User: The target is the ribosomal processing cysteine protease Prp from Cohnella, and the binder is an antibody Fv.

Target sequence: MVTITIYRGRDDRIKRFSVTGHAMYDDPGKDIVCAGVSAITVGAVNAIEKLTGLVPEADMKSGWLSATAPQSEEAYRNDQVQLLLEGMIVGLESIVEQYRKHVKIKHALAKEGG

Starting Fv: VH: QVQLQQSGADLVRPGASVKLSCTASGFDIFYSYIHWVKQRPEQGLEWIGRINSFLGNIKYAPKFQDKATLTADTSSNTAYLQLSSLTSEDTAVYYCGRINKDDSWGQGTTLTVSS VL: DIVMTQSQKLMSTSVGDRVSITCKASQIIVTNLAWYQQKPGQSPKPLIYLASTRHTGVPDRFTGSGSGTDFTLTINNVQSDDLADYFCLQYQILPFTFGAGTKLELK

Where is the site?

Model: It spans a helix bearing V42, V45, N46 and E49, a strand from E57 to K61, and loops around V55 and Q71. Target residues go unprefixed, H: and L: mark the heavy and light chains, and numbering is sequential along each. All structures and binding changes here are computed, not measured. Each variant is built on the incumbent, the best design so far.

User: What's the binding outcome of H:Y31E + H:L55F + H:N100K + L:F96I? H:Y31 lies against M60, K61 and S62. H:L55 contacts V42, V45 and M60, with a backbone hydrogen bond to N46. H:N100 hydrogen-bonds to E57, and L:F96 touches V55.

Model: A large predicted reduction, with no reliable pose. Disturbing both hydrophobic contacts around M60 may contribute.

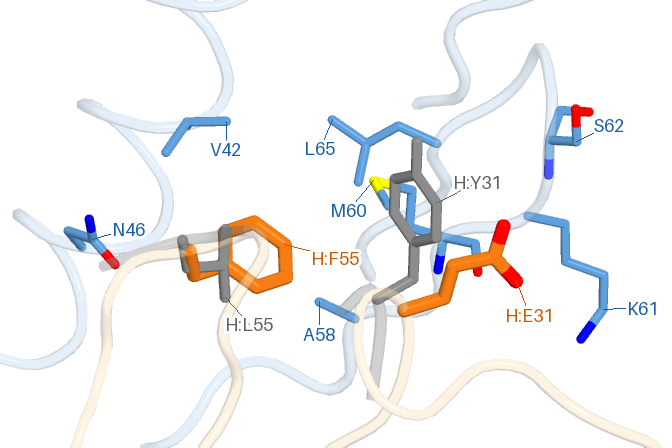
H:L55F and H:Y31E near V42, M60 and K61, with old side chains gray, new ones orange and target residues blue. In every panel, a dashed line is a polar contact in that particular model; the text goes by what most predictions agree on, which may be fewer bonds.

User: Evaluate H:K101H + L:L94R against the incumbent. H:K101 forms a salt bridge with D59, and L:L94 rests on E49 and V55.

Model: It probably underperforms by far, and its placement is uncertain. Mostly neutral histidine would weaken the salt bridge, while arginine puts charge beside nonpolar V55.

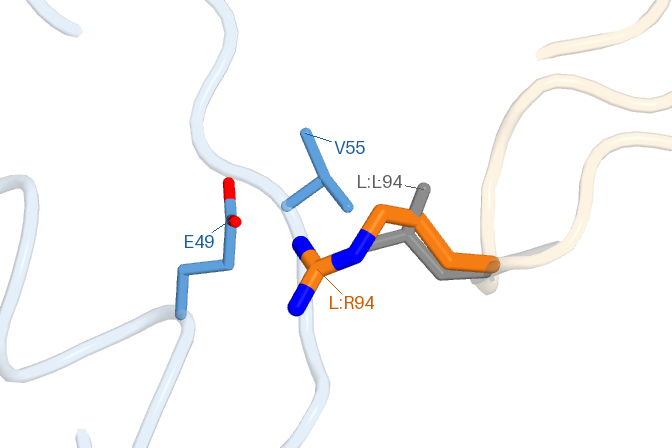
L:L94R near E49 and V55, overlaid on the incumbent's pose.

User: Does H:L55R + H:K59I + H:D102V + L:L94N retain, exceed or fall short of the incumbent's binding? The leucines contact the V42 patch and V55 respectively, H:K59 pairs with E49, and H:D102 sits near like-charged D59.

Model: It is predicted to fall far short, without a dependable pose. Losing two hydrophobic contacts and a salt bridge plausibly outweighs any relief from repulsion.

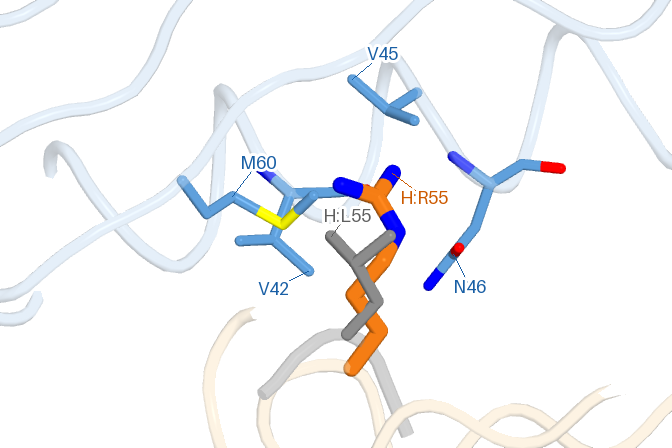
H:L55R near V42, V45 and M60, overlaid on the incumbent's pose.

User: What comes of H:L55F + H:K101G? These residues meet the V42 patch and D59 respectively.

Model: A steep drop in predicted binding, with no trustworthy arrangement. Phenylalanine may fit the patch poorly, and glycine cannot form the salt bridge. Either could be responsible.

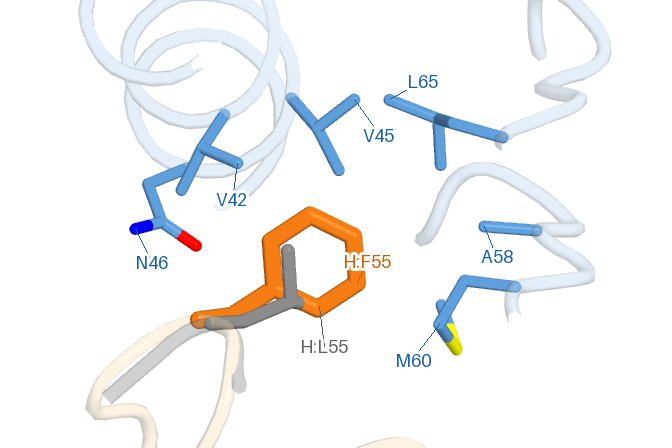
H:L55F near V42, V45 and M60.

User: How does L:I28Y + L:Y91S compare? L:I28 touches E73, while L:Y91 has no consistent target contact.

Model: It probably outperforms the incumbent by a wide margin, and replaces it. L:Y28 still meets E73, and L:S91 grazes V55. Nearby, L:Q92 gains a backbone-to-backbone hydrogen bond with V55 and another bond to the Q71 backbone, while L:I93 settles against L54. A smaller residue at L:91 may let CDR-L3 approach more closely, though neither mutation is tested alone.

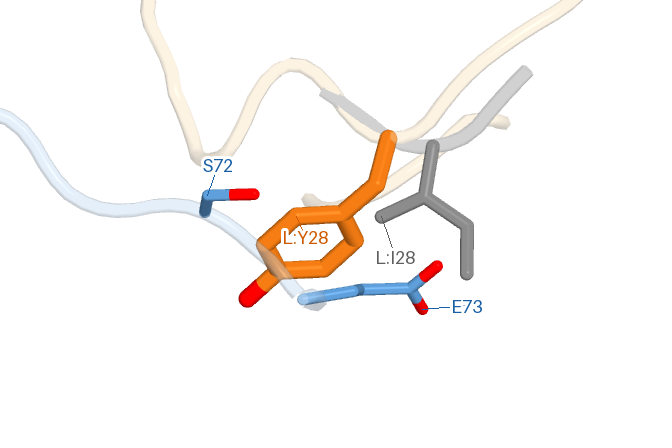
L:I28Y beside S72 and E73.

User: Determine where H:Y31F + H:Y33G + H:F54V + L:L50I stands. H:Y31 covers M60 through S62, and H:F54 contacts V42 and M60. H:Y33 brushes A58 and M60, and L:L50 brushes E57.

Model: Far short of the incumbent in predicted binding, with no settled pose. Removing two aromatic rings probably leaves M60 poorly enclosed.

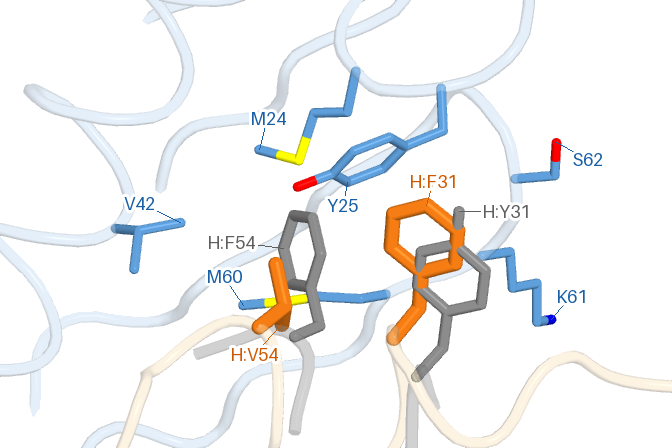
H:Y31F and H:F54V near V42, M60 and K61.

User: What's the outcome of H:F54Y + L:V30T + L:Q92L + L:F96I? H:F54 sits on V42 and M60, L:V30 on Q71 and L:F96 on V55. L:Q92 bonds to the V55 and Q71 backbones.

Model: A predicted improvement, making this the incumbent. H:Y54 and L:T30 keep their predecessors' contacts. L:L92 gives up the Q71 bond but keeps the V55 bond and leans on L54, a suitable partner for leucine. L:I96 has no regular contact, and H:N100 recovers its E57 hydrogen bond, missing in the previous incumbent. The added hydrophobic contact may help, but the credit is shared.

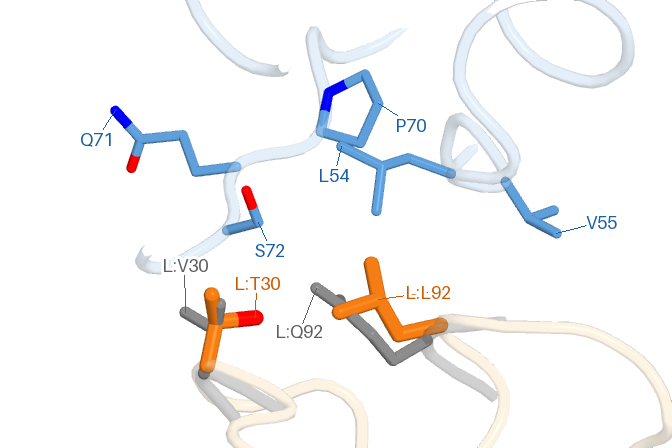
L:Q92L and L:V30T near L54, V55 and Q71.

User: Evaluate H:Y31S + H:R50H + H:N100D + L:L92R. The current residues engage M60 through S62, E49, E57, and L54 with V55, respectively.

Model: It probably binds much less well, and no credible pose emerges. Aspartate would repel E57, histidine would weaken the E49 salt bridge, and serine and arginine sacrifice nonpolar contact.

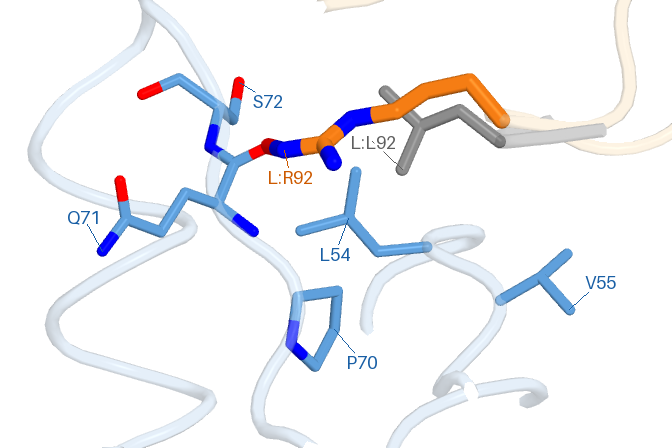
L:L92R near L54, V55 and Q71.

User: Does H:Y54F + L:L92Y retain, exceed or fall short? H:Y54 contacts V42 and M60, while L:L92 touches L54 and bonds to the V55 backbone.

Model: It falls far short in the predictions. H:F54 keeps the same contacts. L:Y92 keeps leucine's too, and also touches Q71 and bonds to its backbone. However, the H:N100 bond to E57 and the L:T30 contact with Q71 disappear. The bulkier ring may shift the binder, so that a local gain costs contacts elsewhere.

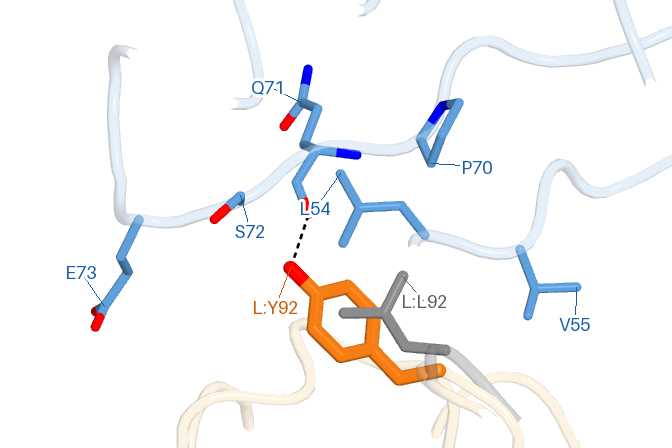
L:L92Y near L54, V55 and Q71.

User: What does H:R50G + H:L55W do? H:R50 forms a salt bridge with E49, and H:L55 lies among V42, V45 and M60.

Model: Predicted binding drops sharply, leaving the pose unresolved. Glycine removes the charge pair, and tryptophan may be too large for leucine's place.

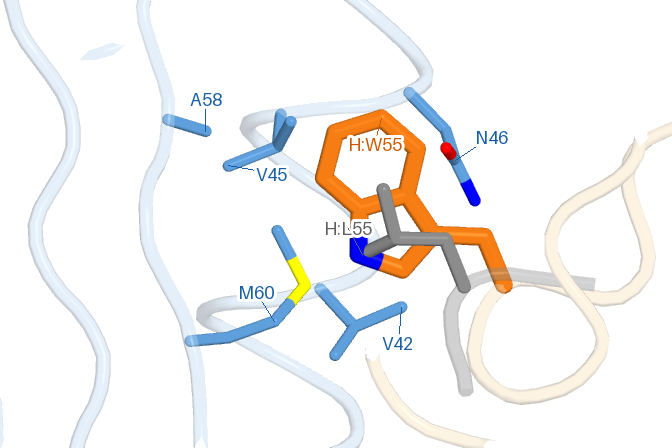
H:L55W near V42, V45 and M60, overlaid on the incumbent's pose.

User: Assess H:N52W + L:T30L. H:N52 only skims M60, and L:T30 contacts Q71.

Model: It probably trails the incumbent badly, with no firm placement. Both side chains grow, so crowding is plausible. A light contact need not mean spare room.

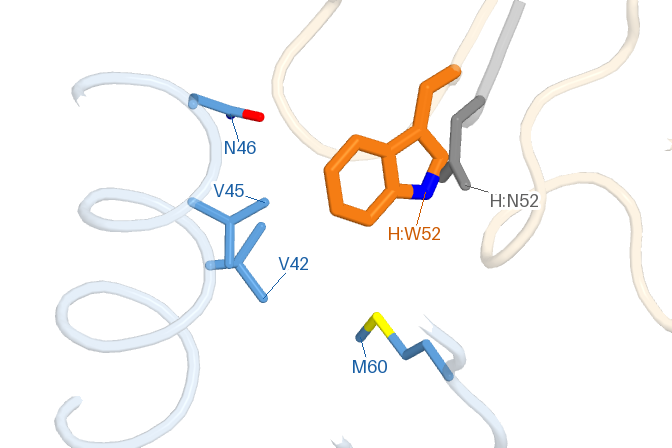
H:N52W near V42, N46 and M60.

User: Determine how H:Y31D + H:Y54E + L:T30I + L:L94I fares. Both tyrosines contact M60, L:T30 meets Q71, and L:L94 meets V55.

Model: It is expected to fall well short and lacks a reliable pose. Carboxylates are likely poor substitutes for rings against methionine and valine.

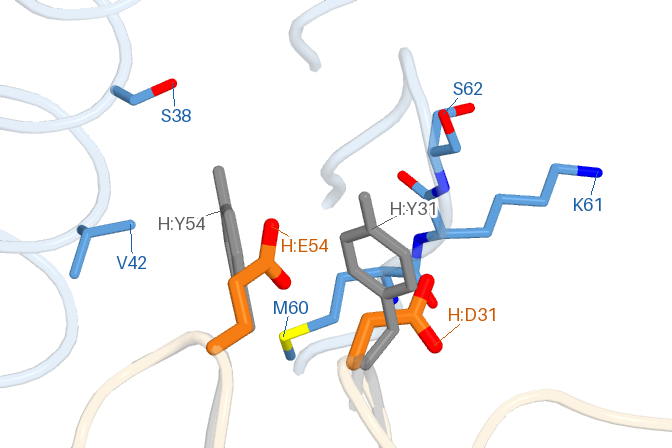
H:Y31D and H:Y54E near V42, M60 and K61, overlaid on the incumbent's pose.

User: What's the outcome of H:Y31W + H:R50H + H:N52F + L:T30H? H:Y31 and, faintly, H:N52 touch M60. H:R50 pairs with E49, and L:T30 touches Q71.

Model: A large computed reduction, with the binder's position unclear. Extra bulk around M60 or a weakened salt bridge could explain it.

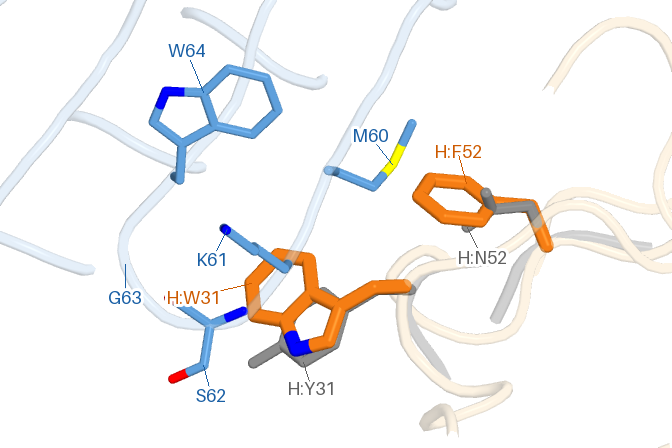
H:Y31W and H:N52F near M60, K61 and S62, overlaid on the incumbent's pose.

User: Evaluate H:Y54A + H:L55Y + L:Y28F + L:L92Q. The heavy-chain pair covers V42 and M60, L:Y28 lies along S72 and E73, and L:L92 meets L54 and V55.

Model: It probably underperforms heavily, and no pose is convincing. Glutamine at L:92 served in an earlier incumbent, so I suspect the reshaped heavy-chain pair more.

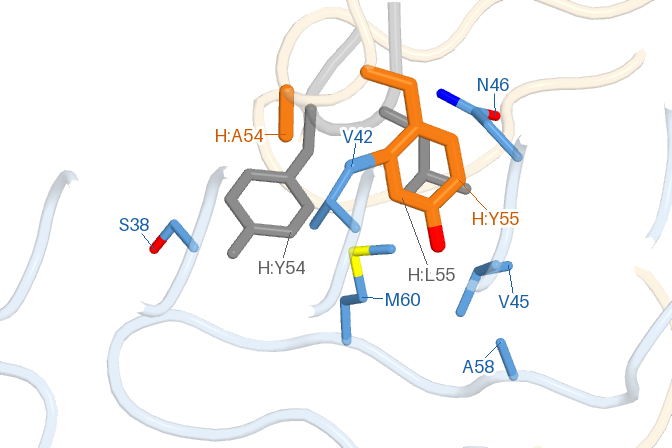
H:L55Y and H:Y54A near V42, V45 and M60.

User: Does H:Y31T + H:R50K + H:K59F + L:L92V hold up? H:Y31 covers M60 through S62, H:R50 and H:K59 both pair with E49, and L:L92 meets L54 and V55.

Model: It falls far short of the incumbent's predicted binding, without a dependable pose. E49 loses one positive partner while the other shortens, and the smaller threonine and valine probably cover less surface.

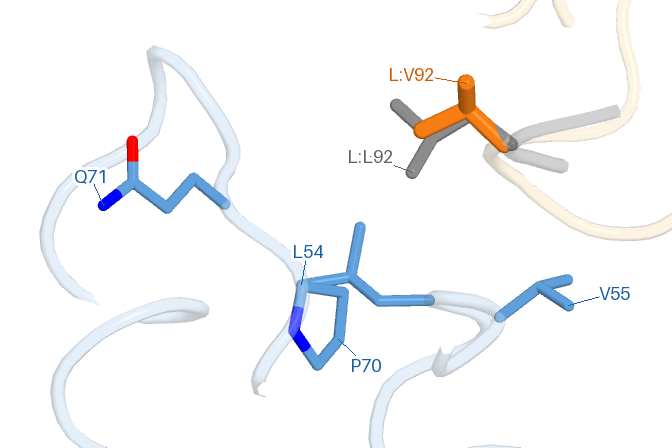
L:L92V near L54, V55 and Q71.

User: What comes of H:N57T + H:D102N? H:N57 hydrogen-bonds to N46, and H:D102 is still close to D59.

Model: A predicted improvement, so this becomes the incumbent. H:T57 only grazes N46, but H:N102 hydrogen-bonds to D59. Replacing repulsion with a similarly sized hydrogen-bond donor is the likely benefit, although the mutations are not separated.

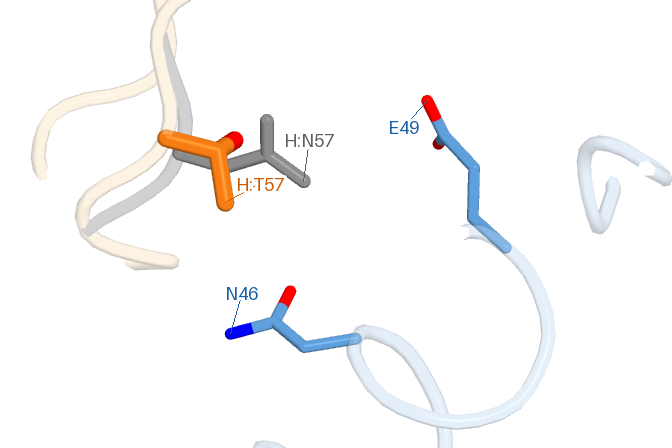
H:N57T near N46 and E49.

User: Evaluate L:Y28D + L:L92P. L:Y28 rests on S72 and E73, while L:L92 touches L54 and bonds to the V55 backbone.

Model: It probably binds far worse, with no assured placement. Aspartate would face like-charged E73, and proline, which is rigid and lacks a backbone NH, could disrupt the pairing with V55.

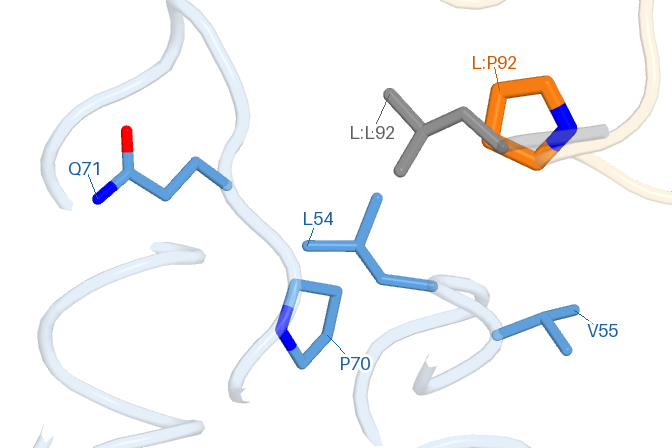
L:L92P near L54, V55 and Q71.

User: Determine where H:L55D + L:N32Q + L:I93M + L:L94I stands. H:L55 occupies the V42 patch, L:I93 contacts L54, and L:L94 and, marginally, L:N32 touch V55.

Model: It is predicted to fall far short, with no reliable pose. Burying aspartate among hydrophobic residues is the most obvious suspect.

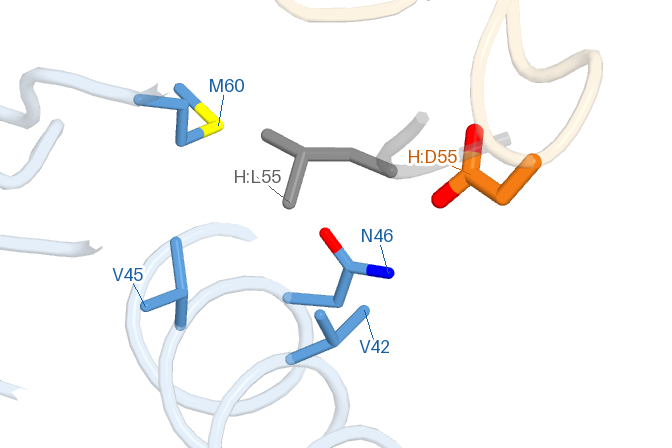
H:L55D near V42, V45 and M60, overlaid on the incumbent's pose.

User: Which design is best overall?

Model: The one carrying H:F54Y + H:N57T + H:D102N + L:I28Y + L:V30T + L:Y91S + L:Q92L + L:F96I. It is predicted to bind far better than the start, and its interface is modelled with confidence.

Final Fv: VH: QVQLQQSGADLVRPGASVKLSCTASGFDIFYSYIHWVKQRPEQGLEWIGRINSYLGTIKYAPKFQDKATLTADTSSNTAYLQLSSLTSEDTAVYYCGRINKNDSWGQGTTLTVSS VL: DIVMTQSQKLMSTSVGDRVSITCKASQYITTNLAWYQQKPGQSPKPLIYLASTRHTGVPDRFTGSGSGTDFTLTINNVQSDDLADYFCLQSLILPITFGAGTKLELK

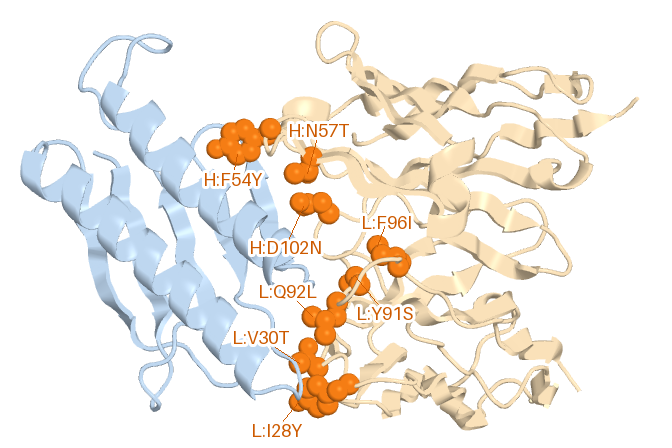
The final complex, with the target pale blue, the binder pale orange and side chains that differ from the start as orange spheres.

User: What does this target want from a binder?

Model: The predictions favor hydrophobic cover for V42, V45 and M60, with aromatics at H:31, H:33 and H:54 and leucine at H:55. The acidic residues suit positive or neutral polar partners: H:R50 for E49, H:N100 for E57, and H:K101 with H:N102 for D59.

On the light chain, they favor a small residue at L:91 and aliphatic side chains at L:92 through L:94 against L54 and V55, preserving the backbone bond to V55. L:Y28 and a compact L:T30 cover Q71 through E73.

They disfavor charge or aromatic bulk at H:55, large rings at H:52, tyrosine or proline at L:92, lost salt bridges at H:50 or H:101, and acids facing the target's acids. Because every variant combines mutations, these preferences for individual positions remain inferences.